# Substitutions in a nanobody against a phage DNA ligase

The starting design was a nanobody (VHH) modelled against a mostly helical surface of a DNA ligase from unclassified Caudoviricetes.

Target sequence, possibly a single domain: MAQRTLFSRPSGPKVSKPIKRRPKVQLDREVLELINRRQRQILVHSNLYYRQNVNLITDAQYDRWSHQLYDLIQDHPKEFRKSAWYEAFRTFDGNTGMGLPYTDPWVEGTATHLLKISGGQPT

Starting nanobody: DVQLQESGGGLVQAGGSLRLSCAASGSIFRFILTGWWRQAPGKEREFVARIFFGDDTNLADSVKGRFTISIDSAENTLALQMNRLKPEDTAVYYCFALDGTIYWGQGTQVTVSS

Modelled complex:
Amino acid sequence: MAQRTLFSRPSGPKVSKPIKRRPKVQLDREVLELINRRQRQILVHSNLYYRQNVNLITDAQYDRWSHQLYDLIQDHPKEFRKSAWYEAFRTFDGNTGMGLPYTDPWVEGTATHLLKISGGQPT
Amino acid sequence: DVQLQESGGGLVQAGGSLRLSCAASGSIFRFILTGWWRQAPGKEREFVARIFFGDDTNLADSVKGRFTISIDSAENTLALQMNRLKPEDTAVYYCFALDGTIYWGQGTQVTVSS
């Protein structure tokens, strides 16, 4: 059998060649950017909250971003599937960041730098 | 790697306006926090304004009501609108951005003459 490629085939070939998937299935770049942004916001502020015992934003702001991200994920599954933290957010329910990978080294490093440059107080 | 480039500085009369822009290599939306600091001759660098992802802004008390910070998604830039400029606003203005590491631009000179 073709070694390892026997009958497997696949290759998410579709993703990298949106030949003309153009429009009907074309990704909305602004939505994808917003999903990515909200993912990072939730992860970094979850690290601040759960690991460092600091809030740089209000609970209301965090909740607003969490609900927005949840809605974006439900309304834009194609963009979500291409987002930077797709696997981490697949089971996100919009309520808490406790199960998210906020201890990821990038998240922790970013949160630490944010504390240094922001002065450590909520807006 | 990320490069930040400021533009829009120059000489302006007191009471005038300037708009600074900061372009980033890659998407400006990758950053958690972007903003502006400034340094006047002989002084330490001081905070001017910051924005979390185009939503949540904070400005220094000395510029509140006169300066506005925003992200222009169409231009992929961070902007600082400076109105009612005063001679005290004379400084080199630096853009910064954070995404795991902090990046600084090279600065753009703003000179406000009386």
């Amino acid at each position: 059998m073709a070694q390892r490629t026997l009958f497997s085939r696949p290759s998410g070939p579709k993703v990298s060649k949106p030949i003309k998937r153009r429009p009907k299935v074309q990704l909305d770049r602004e939505v994808l950017e917003l999903i990515n942004r909200r993912q990072r916001q939730i992860l970094v502020h979850s690290n601040l909250y759960y690991r460092q015992n600091v809030n740089l934003i209000t609970d209301a702001q965090y909740d607003r971003w969490s609900h927005q991200l949840y809605d974006l994920i439900q309304d834009h599954p194609k963009e979500f599937r291409k987002s930077a933290w797709y696997e981490a957010f697949r089971t996100f329910d919009g309520n808490t960041g406790m199960g998210l990978p906020y201890t990821d080294p990038w998240v922790e490093g970013t949160a630490t730098h944010l504390l240094k440059i922001s002065g450590g107080q909520p807006t | 790697d990320v490069q930040l480039q400021e533009s829009g500085g120059g000489l302006v009369q007191a009471g005038g306006s300037l708009r600074l822009s900061c372009a980033a290599s890659g998407s400006i939306f990758r950053f958690i926090l972007t903003g502006w600091w400034r340094q006047a001759p002989g002084k330490e660098r001081e905070f001017v304004a910051r924005i979390f992802f185009g939503d949540d802004t904070n400005l220094a008390d000395s510029v509140k009501g006169r300066f506005t910070i925003s992200i222009d998604s169409a231009e992929n830039t961070l902007a600082l609108q400076m109105n009612r400029l005063k001679p005290e606003d004379t400084a080199v203005y630096y853009c910064f951005a954070l995404d795991g590491t902090i990046y600084w631009g090279q600065g753009t000179q703003v000179t406000v003459s009386s």

Residues are numbered sequentially along each chain, without an antibody scheme. All structures and binding changes here were computed, and none was measured.

CDR1 lay against target Glu33, Arg37, Arg40 and Val44 and reached across to Thr110, Leu114 and Ile117. In CDR2, binder Phe52 rested on target Leu114, Arg50 hydrogen-bonded to target Ser118, and Asp55 formed a salt bridge with target Arg38. CDR3 followed the target from Trp106 to Ile117. Each step was compared with the parent sequence, meaning the best design up to that point.

## Step 1: Gly100Leu

Gly100, in CDR3, hydrogen-bonded through its backbone to target Thr110. Gly100Leu was predicted to impair binding and was dropped. The variant could not be placed reliably, so the cause is uncertain, but the loop may have needed glycine's flexibility.

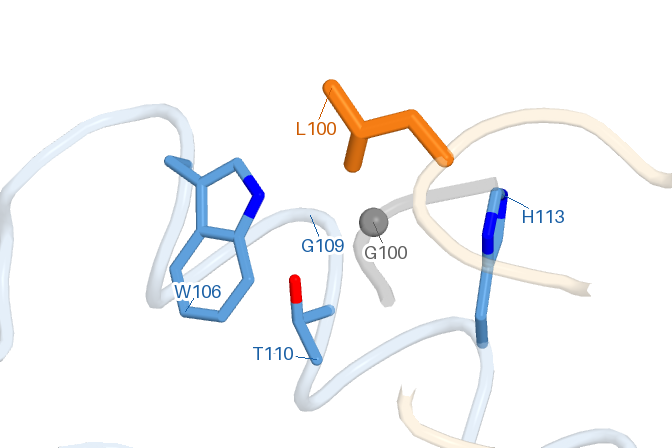
Gly100Leu, with the old residue in gray, the new one in orange, and target Trp106, Thr110 and His113 in blue. These views use one predicted model apiece and draw its polar contacts as dashes; the text counts only contacts that most of the models share.

## Step 2: Thr101Tyr

Neighbouring Thr101 only grazed target His113. Set against the parent sequence, Thr101Tyr was predicted to underperform. No dependable pose emerged, and so faint an original contact does not explain the loss.

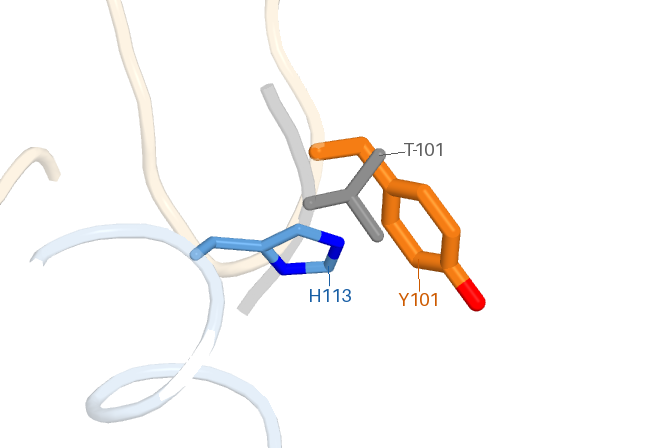
Thr101Tyr beside target His113.

## Step 3: Phe29Leu/Arg30Gly/Phe53Gly/Asp56Thr

In CDR1, Phe29 leaned on target Arg37, and both it and Arg30 made backbone hydrogen bonds to target Arg40. In CDR2, Phe53 covered target Arg37, Arg40 and Gln41, while Asp56 brushed target Ile57. For the four substitutions together, predicted binding was higher, and this became the parent sequence.

Leu29 now met target Glu33, and Thr56 hydrogen-bonded to target Gln61. Gly30 and Gly53 preserved the backbone bonds to target Arg40 and Arg37, respectively, although binder Ser27 lost its bond to target Glu33. Removing a positive charge near the target's arginines may have helped, but no single substitution can take the credit.

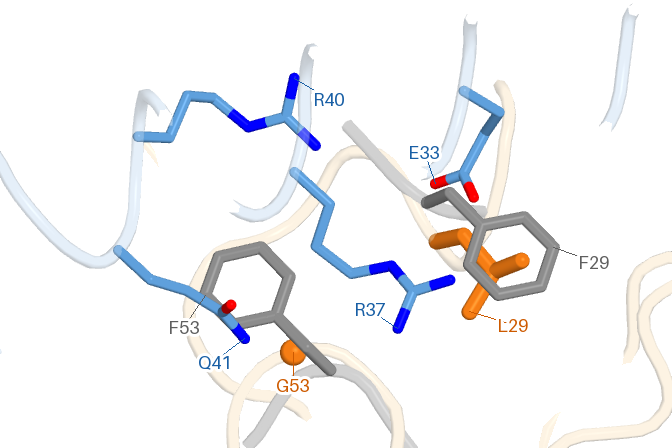
Phe53Gly and Phe29Leu with target Glu33, Arg37, Arg40 and Gln41.

## Step 4: Asp55Leu

Asp55 paired with target Arg38 and hydrogen-bonded to target Trp65. Asp55Leu was predicted to weaken binding severely, and gave no trustworthy pose. Leucine is similar in size but can make neither polar interaction, a plausible reason for the loss.

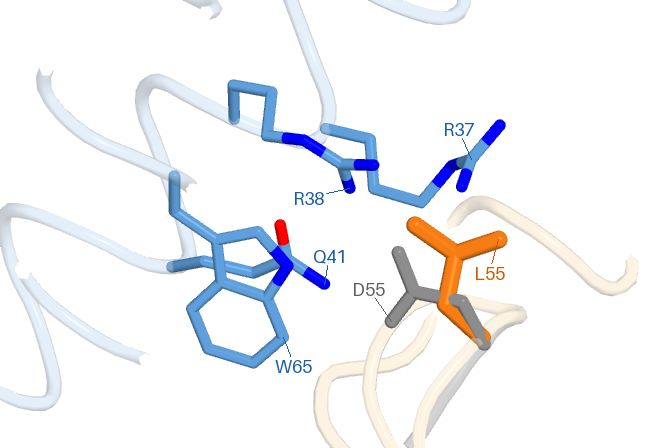
Asp55Leu overlaid on the earlier pose, near target Arg38 and Trp65.

## Step 5: Phe52Ile

The ring of Phe52 sat against target His45 and Leu114. Phe52Ile was predicted to fall far short of the parent sequence. Its placement was unresolved, though a shorter, branched side chain might have struggled to reach both helices.

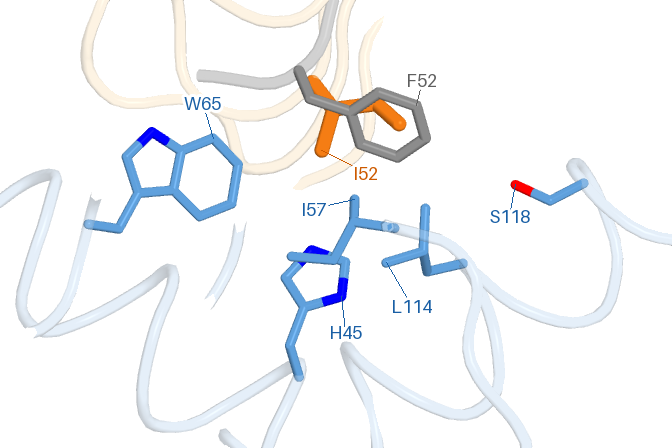
Phe52Ile overlaid on the earlier pose, near target His45 and Leu114.

## Step 6: Asp55Thr

Here threonine replaced the aspartate that engaged target Arg38 and Trp65. For Asp55Thr, computed binding was much lower, with no reliable pose. Threonine can still hydrogen-bond, which suggests that polarity alone could not replace the carboxylate.

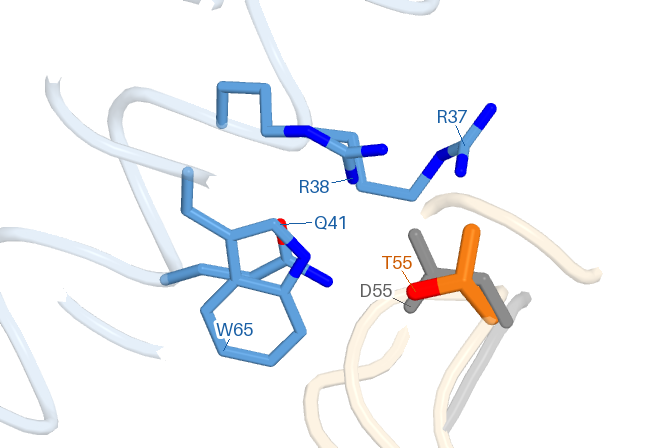
Asp55Thr superimposed on the earlier pose, beside target Arg38 and Trp65.

## Step 7: Leu29Met/Gly30Glu/Asp55Ile/Gly100Ile

Leu29 touched target Glu33, and Asp55 held target Arg38 and Trp65. The backbones of Gly30 and Gly100 bonded to target Arg40 and His113, respectively. This set was computed to impair binding greatly, and left the pose uncertain. Losing Asp55 may have been enough, given steps 4 and 6, but the effects cannot be separated.

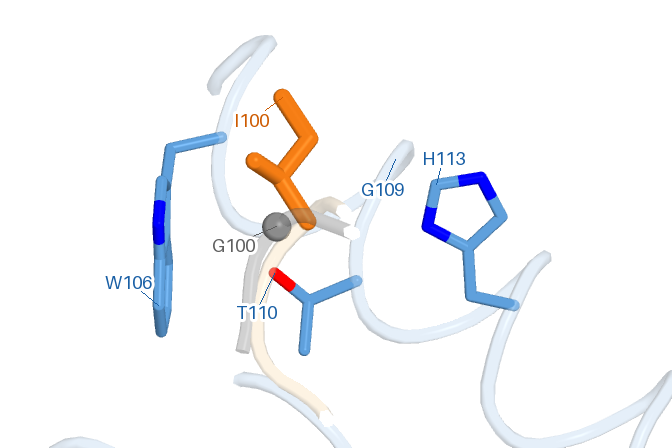
Gly100Ile laid onto the earlier pose, with target Trp106, Thr110 and His113.

## Step 8: Phe52Val

Valine replaced the CDR2 ring that contacted target His45 and Leu114. In the prediction, Phe52Val trailed the parent sequence by a wide margin and had no convincing pose. As with isoleucine, lost reach and flat surface were likely causes.

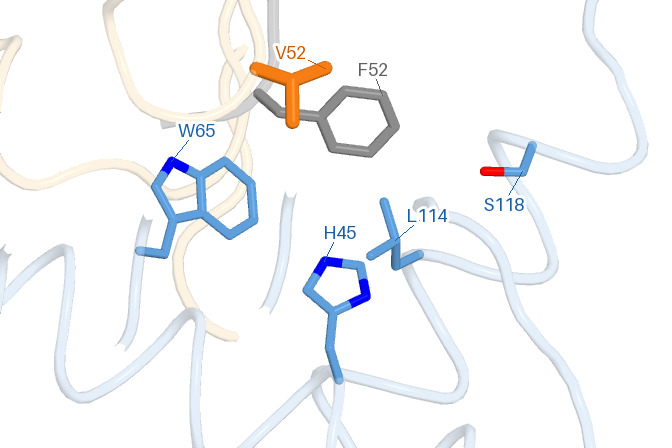
Phe52Val among target His45, Trp65, Leu114 and Ser118.

## Step 9: Ile32Leu

Ile32, in CDR1, nestled among target Arg40, Gln41, Val44 and Thr110. For Ile32Leu, modelled binding was higher, and the substitution was carried forward.

Leu32 kept those contacts except target Thr110, and CDR2 rearranged. Binder Arg50 settled against target Ser118 and bonded to its backbone, and Asp55 met target Gln61. Meanwhile, Phe52 left target Leu114 and Gly53 lost its bond to target Arg37. Moving the side-chain branch away from the backbone may have let the loops sit more comfortably, though this exchange of contacts does not clearly explain the gain.

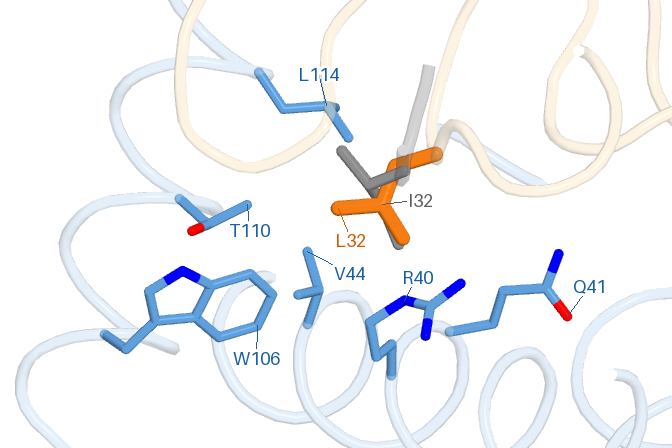
Ile32Leu with target Arg40, Gln41, Val44 and Thr110.

## Step 10: Phe52Ile

Phe52 now lay against target His45, Leu56 and Ile57. In this setting, Phe52Ile was predicted to reduce binding. Isoleucine only skimmed those residues and target Trp65, consistent with a space that the ring filled better.

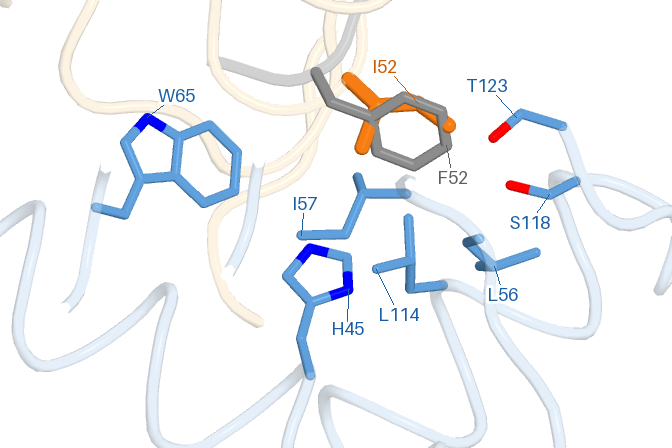
Phe52Ile with target His45, Leu56, Ile57 and Trp65.

## Step 11: Leu29Gln/Asp55Ile/Thr56Leu/Asn58Thr

The Leu29 backbone bonded to target Arg37. In CDR2, Asp55 rested on target Gln61 and Thr56 on target Ile57, while Asn58 grazed target Leu56 and Thr123. The combination was predicted to underperform the parent sequence badly, and could not be positioned with confidence. Making binder positions 55 and 56 hydrophobic may have suited their partly polar surroundings poorly, though neither change was isolated.

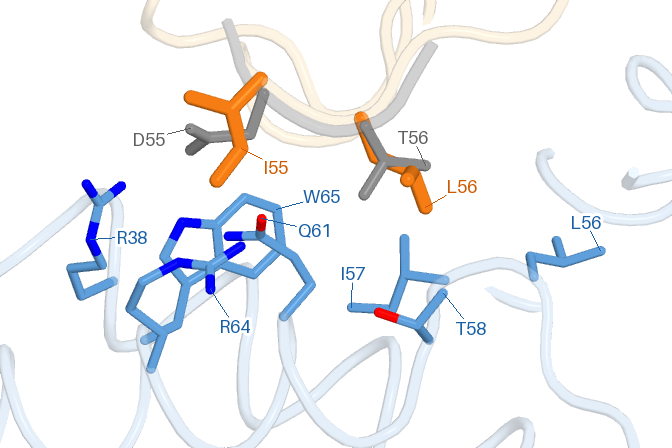
Asp55Ile and Thr56Leu overlaid on the earlier pose, near target Ile57, Gln61 and Arg64.

## Step 12: Gly30Ala

Gly30 contacted target Arg40 through a backbone hydrogen bond. For Gly30Ala, expected binding was lower. That bond survived, and binder Arg50 and Gly53 gained bonds to target Ser118 and Arg37, respectively, so the contacts do not account for the decline.

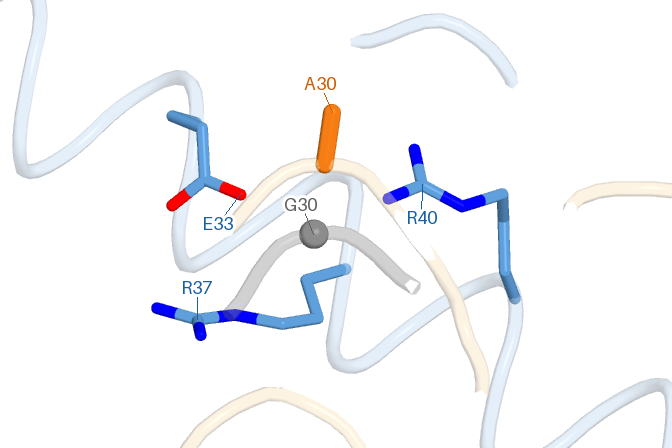
Gly30Ala beside target Glu33, Arg37 and Arg40.

## Step 13: Leu29Ile/Leu32Asp/Arg50Asn/Gly53Gln

Leu29 bonded to target Arg37, and Leu32 lay on target Arg40, Gln41 and Val44. Arg50 held target Ser118, while Gly53 lightly touched target Gln41 and Trp65. Together, the substitutions caused a large loss of predicted binding, and no credible pose was found. Burying a charge at binder position 32, shortening residue 50 or crowding position 53 could each have contributed.

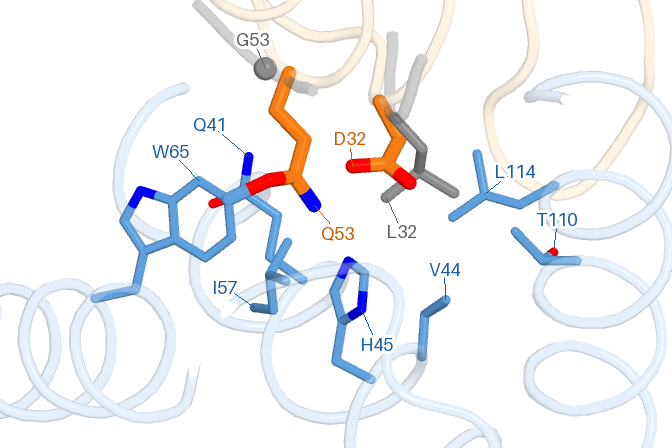
Leu32Asp and Gly53Gln with target Gln41, Val44, His45 and Trp65.

## Step 14: Asp55Tyr

Asp55 sat against target Gln61. Asp55Tyr was computed to bind far less well than the parent sequence, with no settled pose. An aromatic ring thus joined leucine and threonine as a poor replacement, pointing to a preference for a compact, negatively charged side chain.

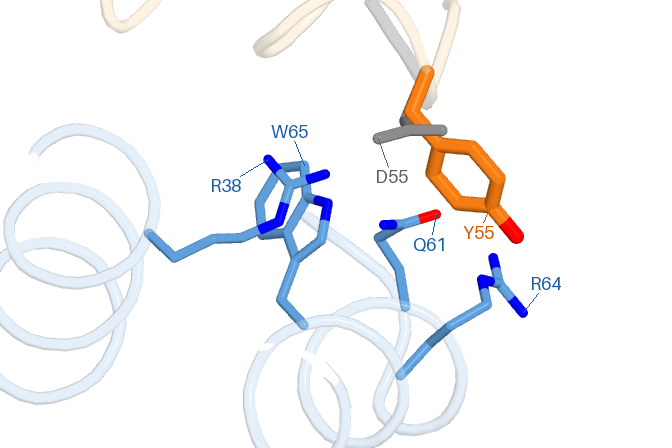
Asp55Tyr laid onto the earlier pose, with target Arg38, Gln61, Arg64 and Trp65.

## Step 15: Ile102Leu

Ile102, in CDR3, pressed against target His113 and Ile117. For Ile102Leu, predicted binding was much lower. Leu102 kept target Ile117 but lost His113, while binder Phe52 regained target Leu114. Isoleucine's branching may have fitted this helix better, although the contact change looks modest for so large a drop.

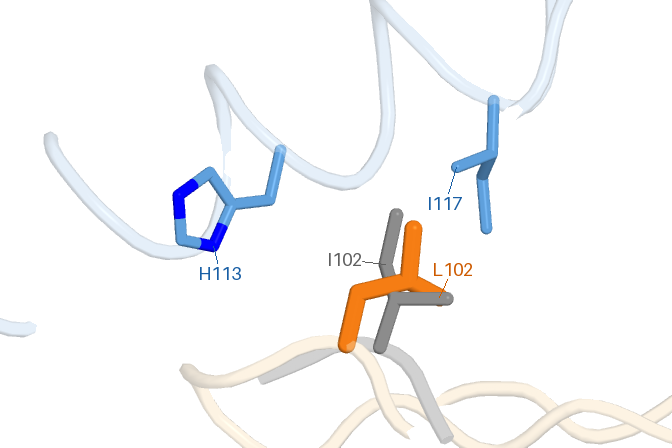
Ile102Leu against target His113 and Ile117.

## Step 16: Thr56Asn

Binder Thr56 leaned on Ile57 in a target loop. Thr56Asn was predicted to hurt binding substantially, and its placement was unreliable. Asparagine lacks threonine's methyl group, which may have mattered against that hydrophobic neighbour.

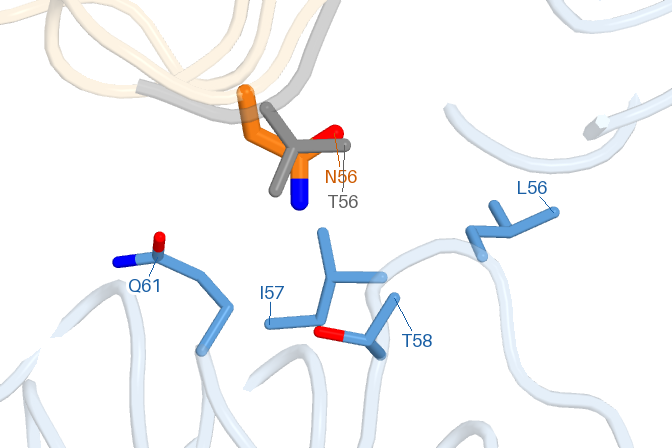
Thr56Asn superimposed on the earlier pose, near target Ile57, Thr58 and Gln61.

## Step 17: Gly30Thr/Leu32Phe/Phe52Leu/Gly100Glu

Gly30 and Gly100 made backbone bonds to target Arg40 and His113, respectively. Leu32 touched target Arg40, Gln41 and Val44, and Phe52 touched target His45, Leu56 and Ile57. This set was predicted to lag far behind the parent sequence.

Several contacts nevertheless appeared: Phe32 also reached target His45, Thr110 and Leu114, Glu100 met target Trp106, and Asp55 paired with target Arg38. However, Leu52 made only glancing contacts, Arg50 lost its hold on target Ser118, and Leu29 lost its bond to target Arg37. Disruption of CDR2 may have outweighed the additions.

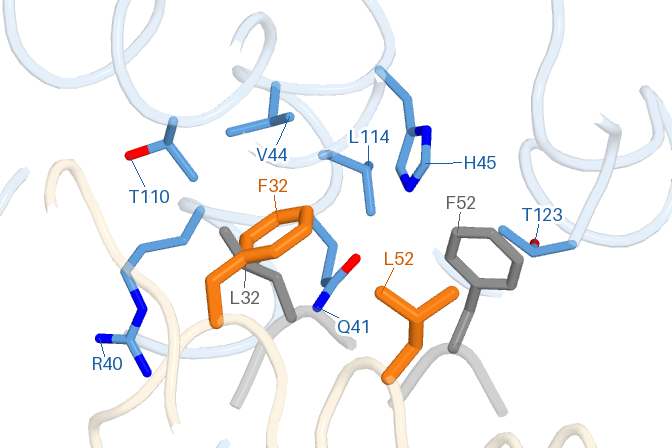
Leu32Phe and Phe52Leu with target Gln41, Val44, His45 and Leu114.

## Step 18: Phe52Ser

Serine replaced the ring lying on target His45, Leu56 and Ile57. For Phe52Ser, modelled binding was far lower, with no well-defined pose. A small hydroxyl side chain presumably could not cover this largely hydrophobic patch.

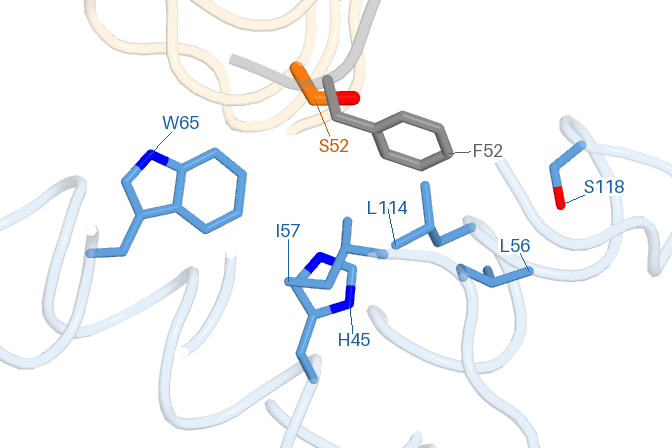
Phe52Ser with target His45, Leu56 and Ile57.

## Step 19: Leu98Phe

Leu98, in CDR3, contacted target His113 and Leu114. Leu98Phe was predicted to improve binding greatly, and it was kept.

The ring retained both contacts and added target Thr110 and Ile117, spanning about two helical turns. Binder Leu33 picked up target Ile117, framework Trp37 met target Pro122, and Thr56 bonded to the backbone of target Thr58. In exchange, Leu32 left target Arg40, Phe52 left target His45, and Gly100 lost its bond to target His113. Broader coverage of the helix face was the likely benefit.

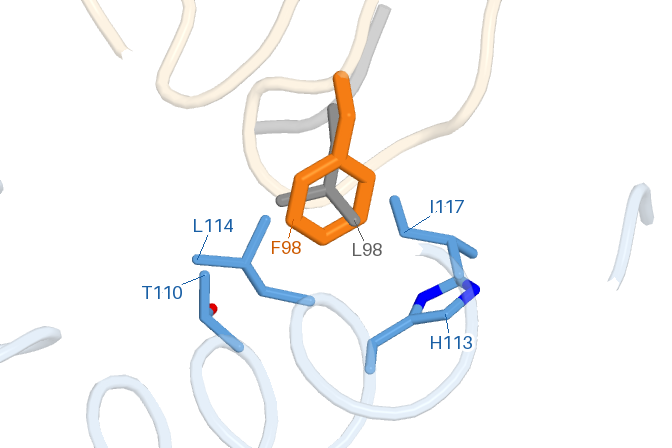
Leu98Phe against target Thr110, His113, Leu114 and Ile117.

## The best design: Phe29Leu/Arg30Gly/Ile32Leu/Phe53Gly/Asp56Thr/Leu98Phe

The best design combined steps 3, 9 and 19, and was predicted to bind far better than the start, with a confidently modelled interface.

Final nanobody: DVQLQESGGGLVQAGGSLRLSCAASGSILGFLLTGWWRQAPGKEREFVARIFGGDTTNLADSVKGRFTISIDSAENTLALQMNRLKPEDTAVYYCFAFDGTIYWGQGTQVTVSS

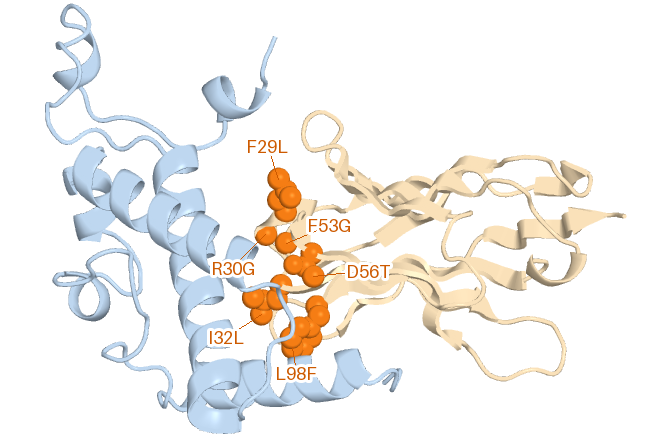
The final complex, with the target in pale blue, the binder in pale orange, and side chains that differ from the start as orange spheres.

## What this target wants from a binder

The predictions favored hydrophobic cover over target Thr110, His113, Leu114 and Ile117. Binder Phe98 spanned that face, supported by Leu33, Phe96 and Ile102. Nearby, framework Trp37 and Trp104 met target Pro122, and binder Arg50 bonded to the backbone of target Ser118.

In CDR2, they favored phenylalanine at 52 against target Leu56 and Ile57, and threonine at 56 for both packing and hydrogen bonding. Aspartate was preferred at 55, where it paired with target Arg38 at first and with Arg64 in the final model. In CDR1, they favored leucine at 32 against target Gln41 and Val44, and glycine at 30 beside target Arg40.

The changes to avoid, on these predictions, were shrinking binder Phe52, replacing Asp55 with a neutral residue, and adding bulk at positions 30, 100 or 101. Even conservative substitutions depended on local shape: isoleucine to leucine raised predicted binding at position 32 but sharply lowered it at 102.